Side-chain replacements in a minibinder against a GXWXG domain-containing protein

The target was a GXWXG domain-containing protein from leotiomyceta, with the sequence: MSSASEKYLALTQTKGKISPQTASDLFDQLPPIKPSQLLGSWIGGFVNTGHPTGPTLEEIQWVGKEFYSVDDVDPVIVSQDGQRASWGQWGRATLREMVYRGVLSTVMIYDDRPVFDHFRYVDENLVAGIMEGKAVEGGDFHFYLRR

The starting design was a minibinder of 65 residues: MSRRRRELIFRLADLMWQLFGMAPGNEEEYEEAVAFARRRYKHLSEEELEEKVEYLEELRREIKR

Binding was never measured, and every structure and outcome described here was a computational prediction.

The first round changed binder phenylalanine 20 to isoleucine and alanine 33 to aspartate, and the predicted interface was far worse than that of the starting design, which remained the current lead. Phe20 in helix 1 had rested against target Thr56, Leu57, Trp87 and Trp90, while Ala33 in helix 2 only grazed target Gln89. The variant could not be placed reliably on the target. Losing an aromatic ring from this largely hydrophobic patch was a plausible cause, although the new charge may have contributed.

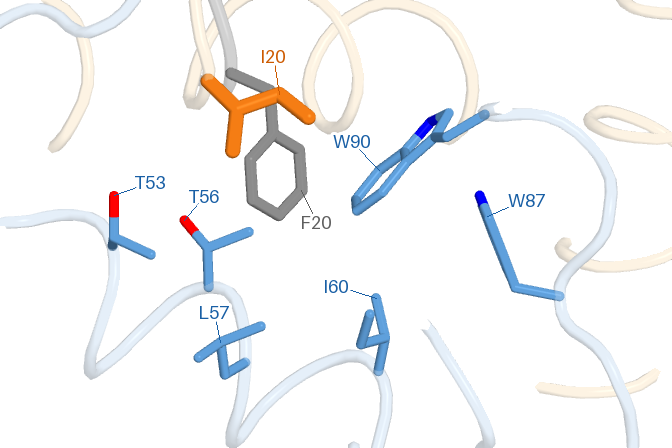
Binder phenylalanine 20 to isoleucine, with the old side chain in gray, the new one in orange and target residues, including Thr56, Leu57, Trp87 and Trp90, in blue. Each close-up shows one of several predicted models, with close polar atoms joined by dashes; the text counts only contacts that most of the models share.

With methionine 16 changed to glycine and phenylalanine 36 to isoleucine in the second round, predicted binding deteriorated sharply. Binder Met16 had lain against target Glu59 and Ile60, and binder Phe36 against target Ile60, Gln80 and Trp87. No dependable binding mode remained. Both replacements removed nonpolar surface, and glycine may also have loosened helix 1.

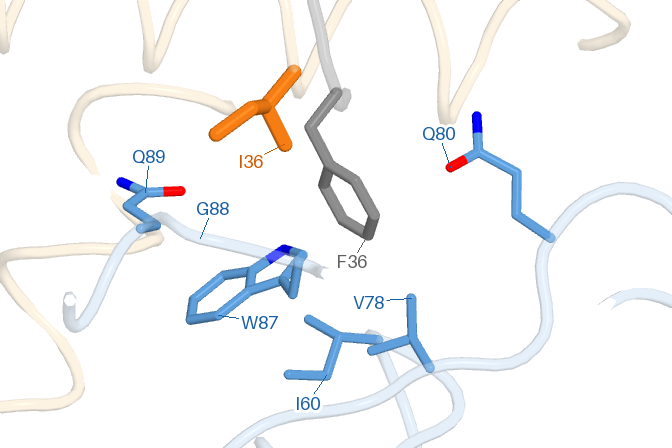
Binder phenylalanine 36 to isoleucine, beside target Ile60, Gln80 and Trp87.

The third round changed glycine 21 to tryptophan and glutamate 29 to serine, and computed affinity fell far below that of the current lead. Neither binder residue had held a steady contact, so lost contacts could not explain why the complex became uncertain. The loop after helix 1 perhaps needed the small size or backbone freedom of glycine.

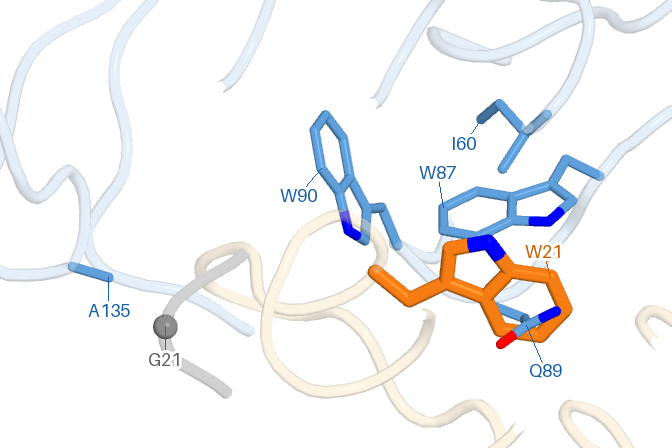
Binder glycine 21 to tryptophan, overlaid on the earlier design's pose near target Trp87, Gln89 and Trp90.

In the fourth round, changing phenylalanine 36 to leucine and lysine 64 to aspartate was predicted to be highly detrimental to binding. The model found no convincing arrangement of the two chains. Because binder Lys64 in helix 3 had only brushed target Glu137, the likelier cause was removal of the ring from target Ile60, Gln80 and Trp87, though aspartate might also have repelled Glu137.

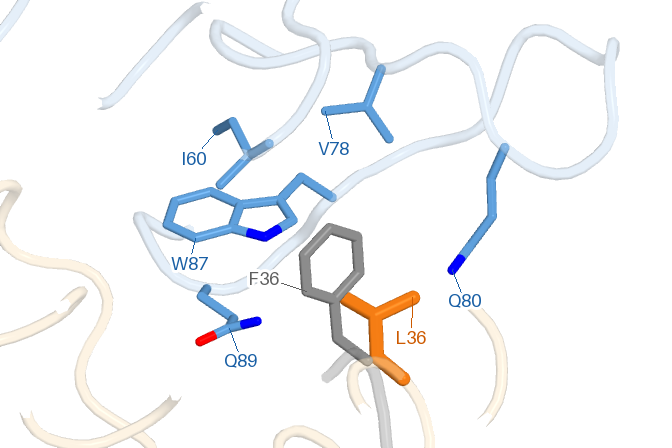
Binder phenylalanine 36 to leucine, overlaid on the earlier design's pose near target Ile60, Gln80 and Trp87.

The fifth round changed methionine 16 to lysine and leucine 19 to glutamine, giving a much poorer modelled interface. These helix 1 residues had covered part of a target helix, Met16 at Glu59 and Ile60 and Leu19 at Thr56. The variant's position was unresolved, suggesting that polar side chains suited this surface badly, even though lysine could in principle pair with glutamate.

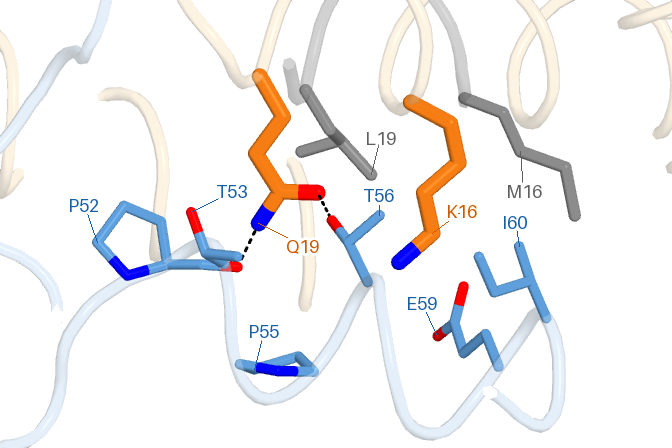
Binder leucine 19 to glutamine and methionine 16 to lysine, beside target Thr56, Glu59 and Ile60.

When the sixth round changed glutamate 29 to glutamine and arginine 39 to histidine, predicted binding improved, and the variant became the current lead. In binder helix 2, His39 kept the arginine's contact with target Gln80 and added a hydrogen bond to target Asp81. Position 29 had no lasting contact before or after. The new bond offered a reasonable explanation, but removing a negative charge could also have helped.

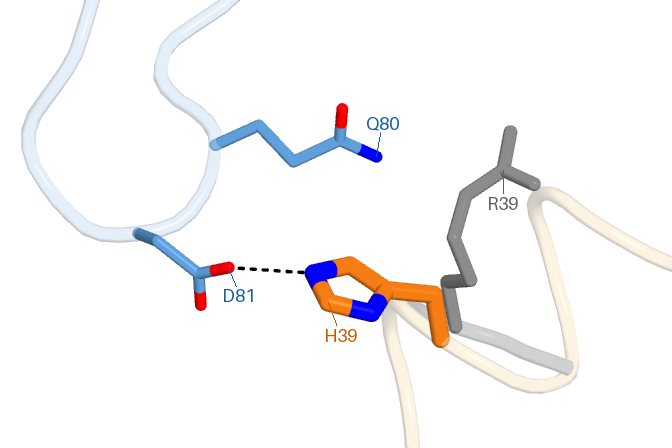
Binder arginine 39 to histidine, beside target Gln80 and Asp81.

The seventh round changed phenylalanine 36 to asparagine and lysine 64 to phenylalanine, and expected affinity was greatly diminished. In the current lead, Phe36 lay against target Ile60 and Trp87, while binder Lys64 made no regular contact. The variant had no trustworthy placement, probably because a small polar amide was a poor substitute beside these hydrophobic residues.

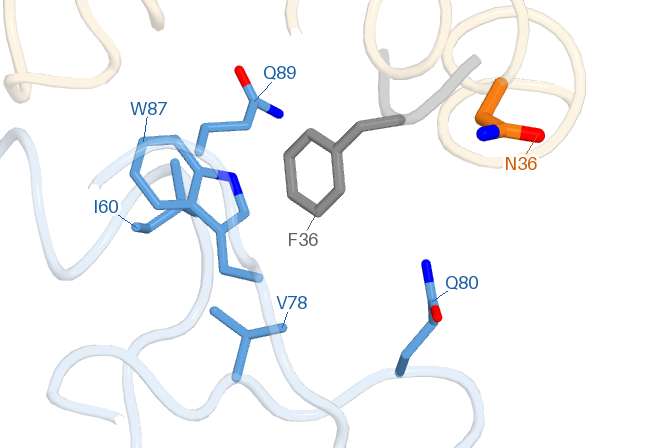
Binder phenylalanine 36 to asparagine, overlaid on the earlier design's pose near target Ile60 and Trp87.

Changing glutamate 32 to arginine and lysine 52 to arginine in the eighth round was predicted to benefit binding, and both were carried forward. Arg52 in binder helix 3 kept the salt bridge to target Glu59, though not the lysine's packing against it. Binder Arg32 lightly touched target Gly88 as well as Gln89, which the glutamate had skimmed. Arginine may have paired better with Glu59, but the contacts gave no clear explanation.

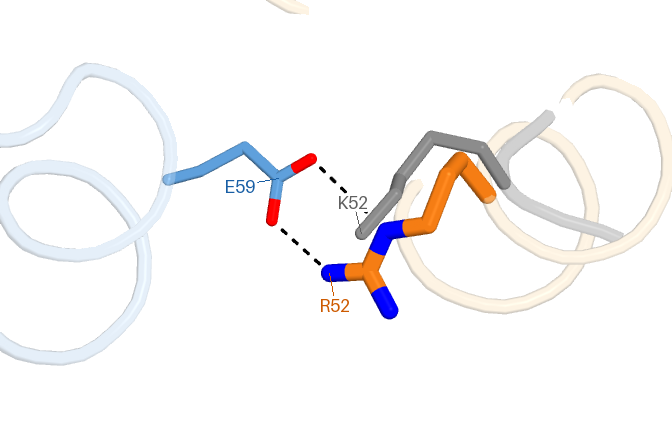
Binder lysine 52 to arginine, beside target Glu59.

The ninth round changed methionine 16 to leucine, arginine 32 back to glutamate and isoleucine 63 to valine, and the computed interface was better, making this the current lead. Binder Leu16 met target Glu59 and Ile60, where methionine in the preceding lead had met only Ile60. Binder Val63 kept target Pro52 and gained Glu137, while binder Glu32 just reached target Gln89. A closer hydrophobic fit was plausible, although the three effects could not be separated.

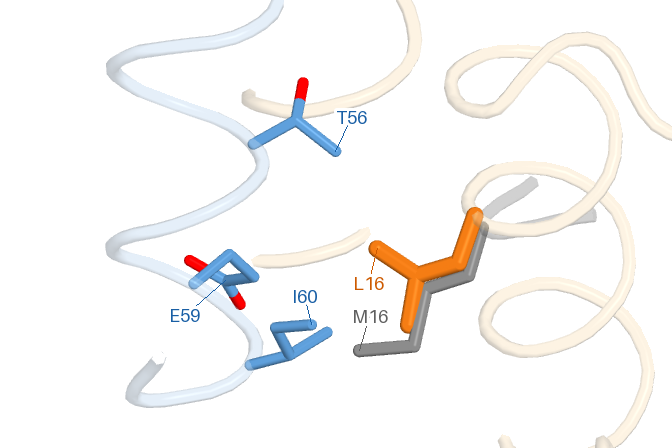
Binder methionine 16 to leucine, beside target Thr56, Glu59 and Ile60.

With tyrosine 41 changed to arginine, lysine 42 to asparagine and arginine 52 to serine in the tenth round, modelled binding deteriorated severely. Binder Tyr41 had hydrogen-bonded to and leaned on target Glu59, while binder Arg52 and Lys42 had formed salt bridges with target Glu59 and Asp81, respectively. No reliable complex emerged, consistent with a collective need for partners to these acidic residues.

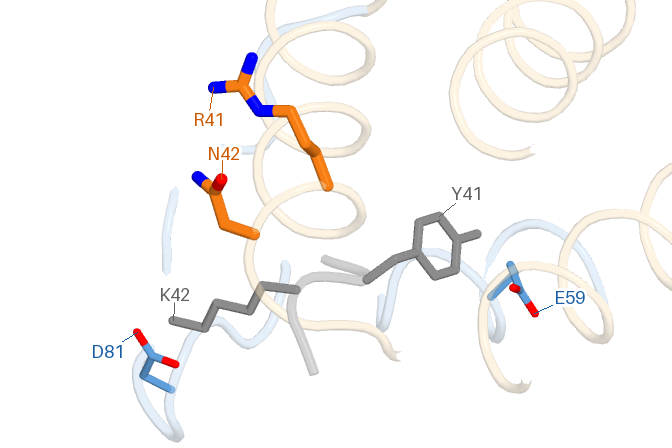
Binder tyrosine 41 to arginine and lysine 42 to asparagine, overlaid on the earlier design's pose near target Glu59 and Asp81.

The eleventh round changed alanine 33 to isoleucine and arginine 40 to tyrosine, and predicted affinity dropped steeply. Binder Tyr40 preserved the arginine's hydrogen bond to the target Glu59 backbone and its contact with Gln61, adding a hydrogen bond to Gln61 and packing against Glu59 and Ile60. Binder Ile33 grazed target Trp87 in addition to Gln89. However, binder Leu16 lost target Glu59, and binder Lys42 lost its salt bridge to target Asp81, so the added bulk may have disturbed the wider fit.

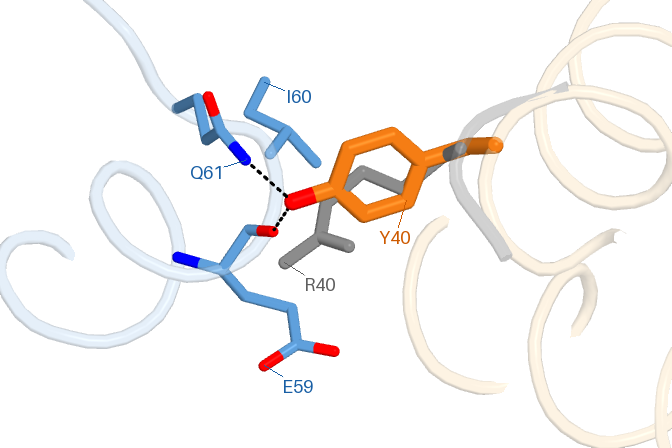
Binder arginine 40 to tyrosine, beside target Glu59, Ile60 and Gln61.

In the twelfth round, changing phenylalanine 20 to tryptophan and methionine 22 to histidine was predicted to harm binding greatly. Binder Trp20 retained target Ile60 and Trp87, and its backbone still hydrogen-bonded to Trp90 and Arg113, but packing against Thr56, Leu57 and Trp90 disappeared. In the binder loop, His22 gained a hydrogen bond to target Gln89 but gave up Trp90. Binder Leu16 and Leu19 also lost target Ile60 and Thr56, respectively, as though the larger ring had displaced helix 1.

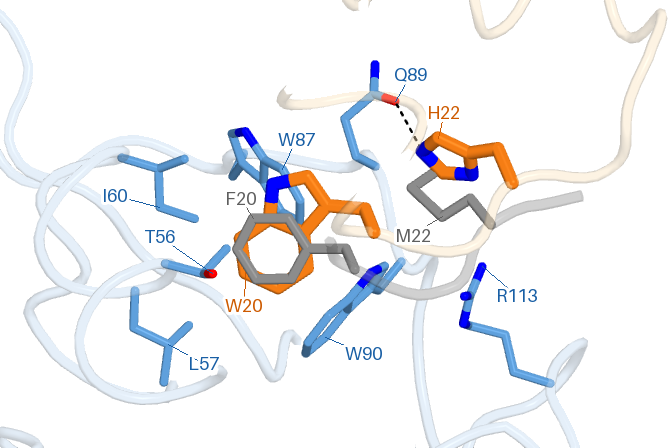
Binder phenylalanine 20 to tryptophan and methionine 22 to histidine, beside target Thr56, Ile60, Trp87, Gln89 and Trp90.

The thirteenth round changed methionine 22 to tyrosine and tyrosine 41 to lysine, and the predicted interface was far inferior to the current lead's. Binder Met22 had rested on target Gln89 and Trp90, and binder Tyr41 had hydrogen-bonded to target Glu59. The variant's placement was too uncertain to show whether crowding at the loop or loss of that bond mattered more.

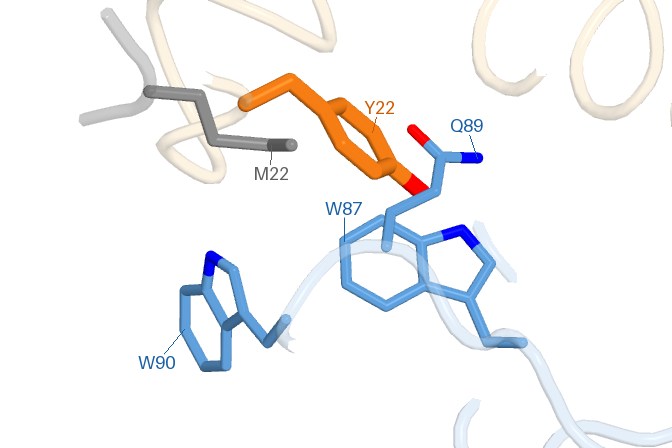
Binder methionine 22 to tyrosine, overlaid on the earlier design's pose near target Trp87, Gln89 and Trp90.

When the fourteenth round changed leucine 16 to valine and methionine 22 to serine, computed binding weakened. Binder Val16 kept target Ile60 but lost Glu59. Binder Ser22 no longer covered target Gln89 and Trp90 and only brushed Arg113. Both shorter side chains probably left the interface less well filled.

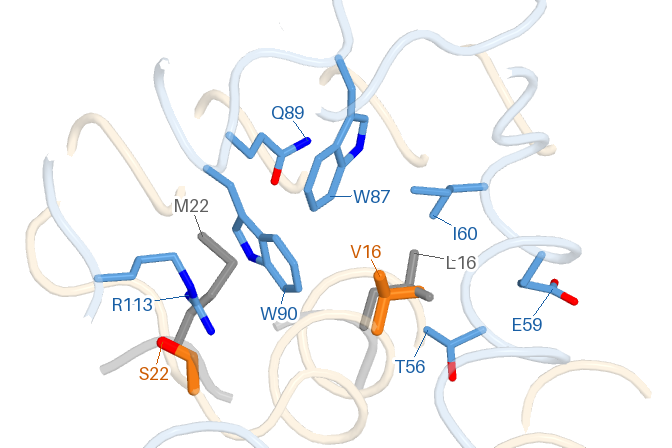
Binder leucine 16 to valine and methionine 22 to serine, beside target Glu59, Ile60, Gln89, Trp90 and Arg113.

The fifteenth round changed leucine 16 to valine and phenylalanine 20 to arginine, and expected affinity was much reduced. The binder sat differently, with its Val16 touching only target Glu59. Binder Arg20 left the hydrophobic patch, lying against target Gln61 and hydrogen-bonding to it and to the Glu59 backbone. The cost of burying a charge may have driven this rearrangement.

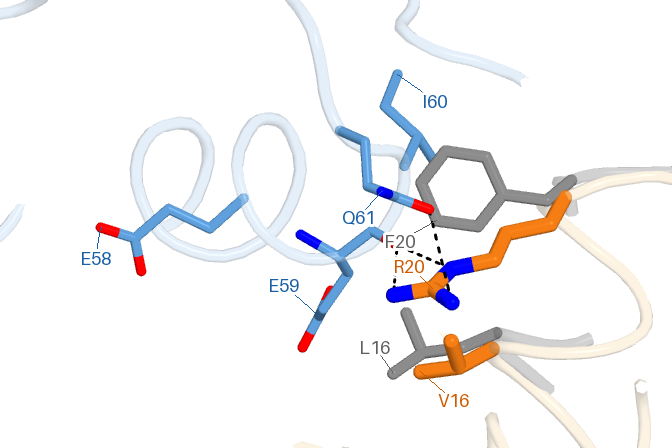
Binder phenylalanine 20 to arginine and leucine 16 to valine, with the old binder overlaid on the new pose near target Glu59, Ile60 and Gln61.

Changing glutamate 32 to arginine and lysine 64 to histidine in the sixteenth round was predicted to favor binding, and both were kept. Binder Arg32, like the glutamate, merely skimmed target Gln89, and binder His64 made a faint contact with target Glu137 that lysine had lacked in the preceding lead. Such marginal contacts did not explain the gain.

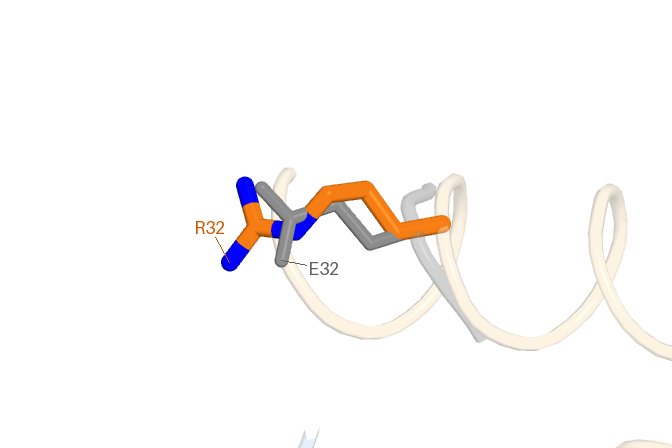
Binder glutamate 32 to arginine, with no target residue close enough to be drawn.

This variant was the best design overall, with a confidently modelled interface and far better predicted binding than the start. It carried the replacements Leu16, Gln29, Arg32, His39, Arg52, Val63 and His64, and its sequence was: MSRRRRELIFRLADLLWQLFGMAPGNEEQYERAVAFARHRYKHLSEEELEERVEYLEELRREVHR

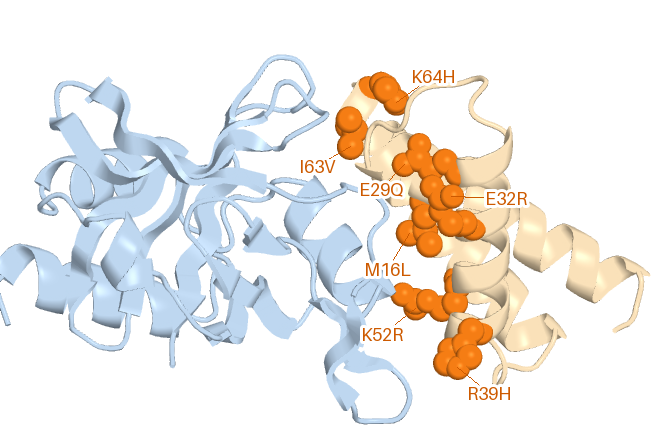
The whole final complex, with the target in pale blue, the binder in pale orange and side chains that differ from the start as orange spheres.

Taken together, the predictions favored a hydrophobic center bordered by polar contacts, although no replacement was tested alone. Phenylalanine was preferred at binder position 20, against target Thr56, Leu57, Ile60, Trp87 and Trp90, and at position 36, against target Ile60 and Trp87. Around these, the favored binder had leucines at 16 and 19 and a flexible methionine at 22 after Gly21, while its Leu59 and Val63 covered target Pro55 and Pro52.

The predictions also favored partners for the target's acidic residues. Target Glu59 took a salt bridge from binder Arg52, a hydrogen bond from Tyr41, another to its backbone from Arg40, and packing from Leu56. Target Asp81 paired with binder His39 and Lys42, and in the final model binder Gln29 hydrogen-bonded to the backbone of target Gln89. The predictions disfavored designs that replaced either phenylalanine, even with another hydrophobic residue, put a small or charged side chain at 16, exchanged Met22, added bulk at 21 or at 33 and 40, or stripped away the partners of target Glu59 and Asp81.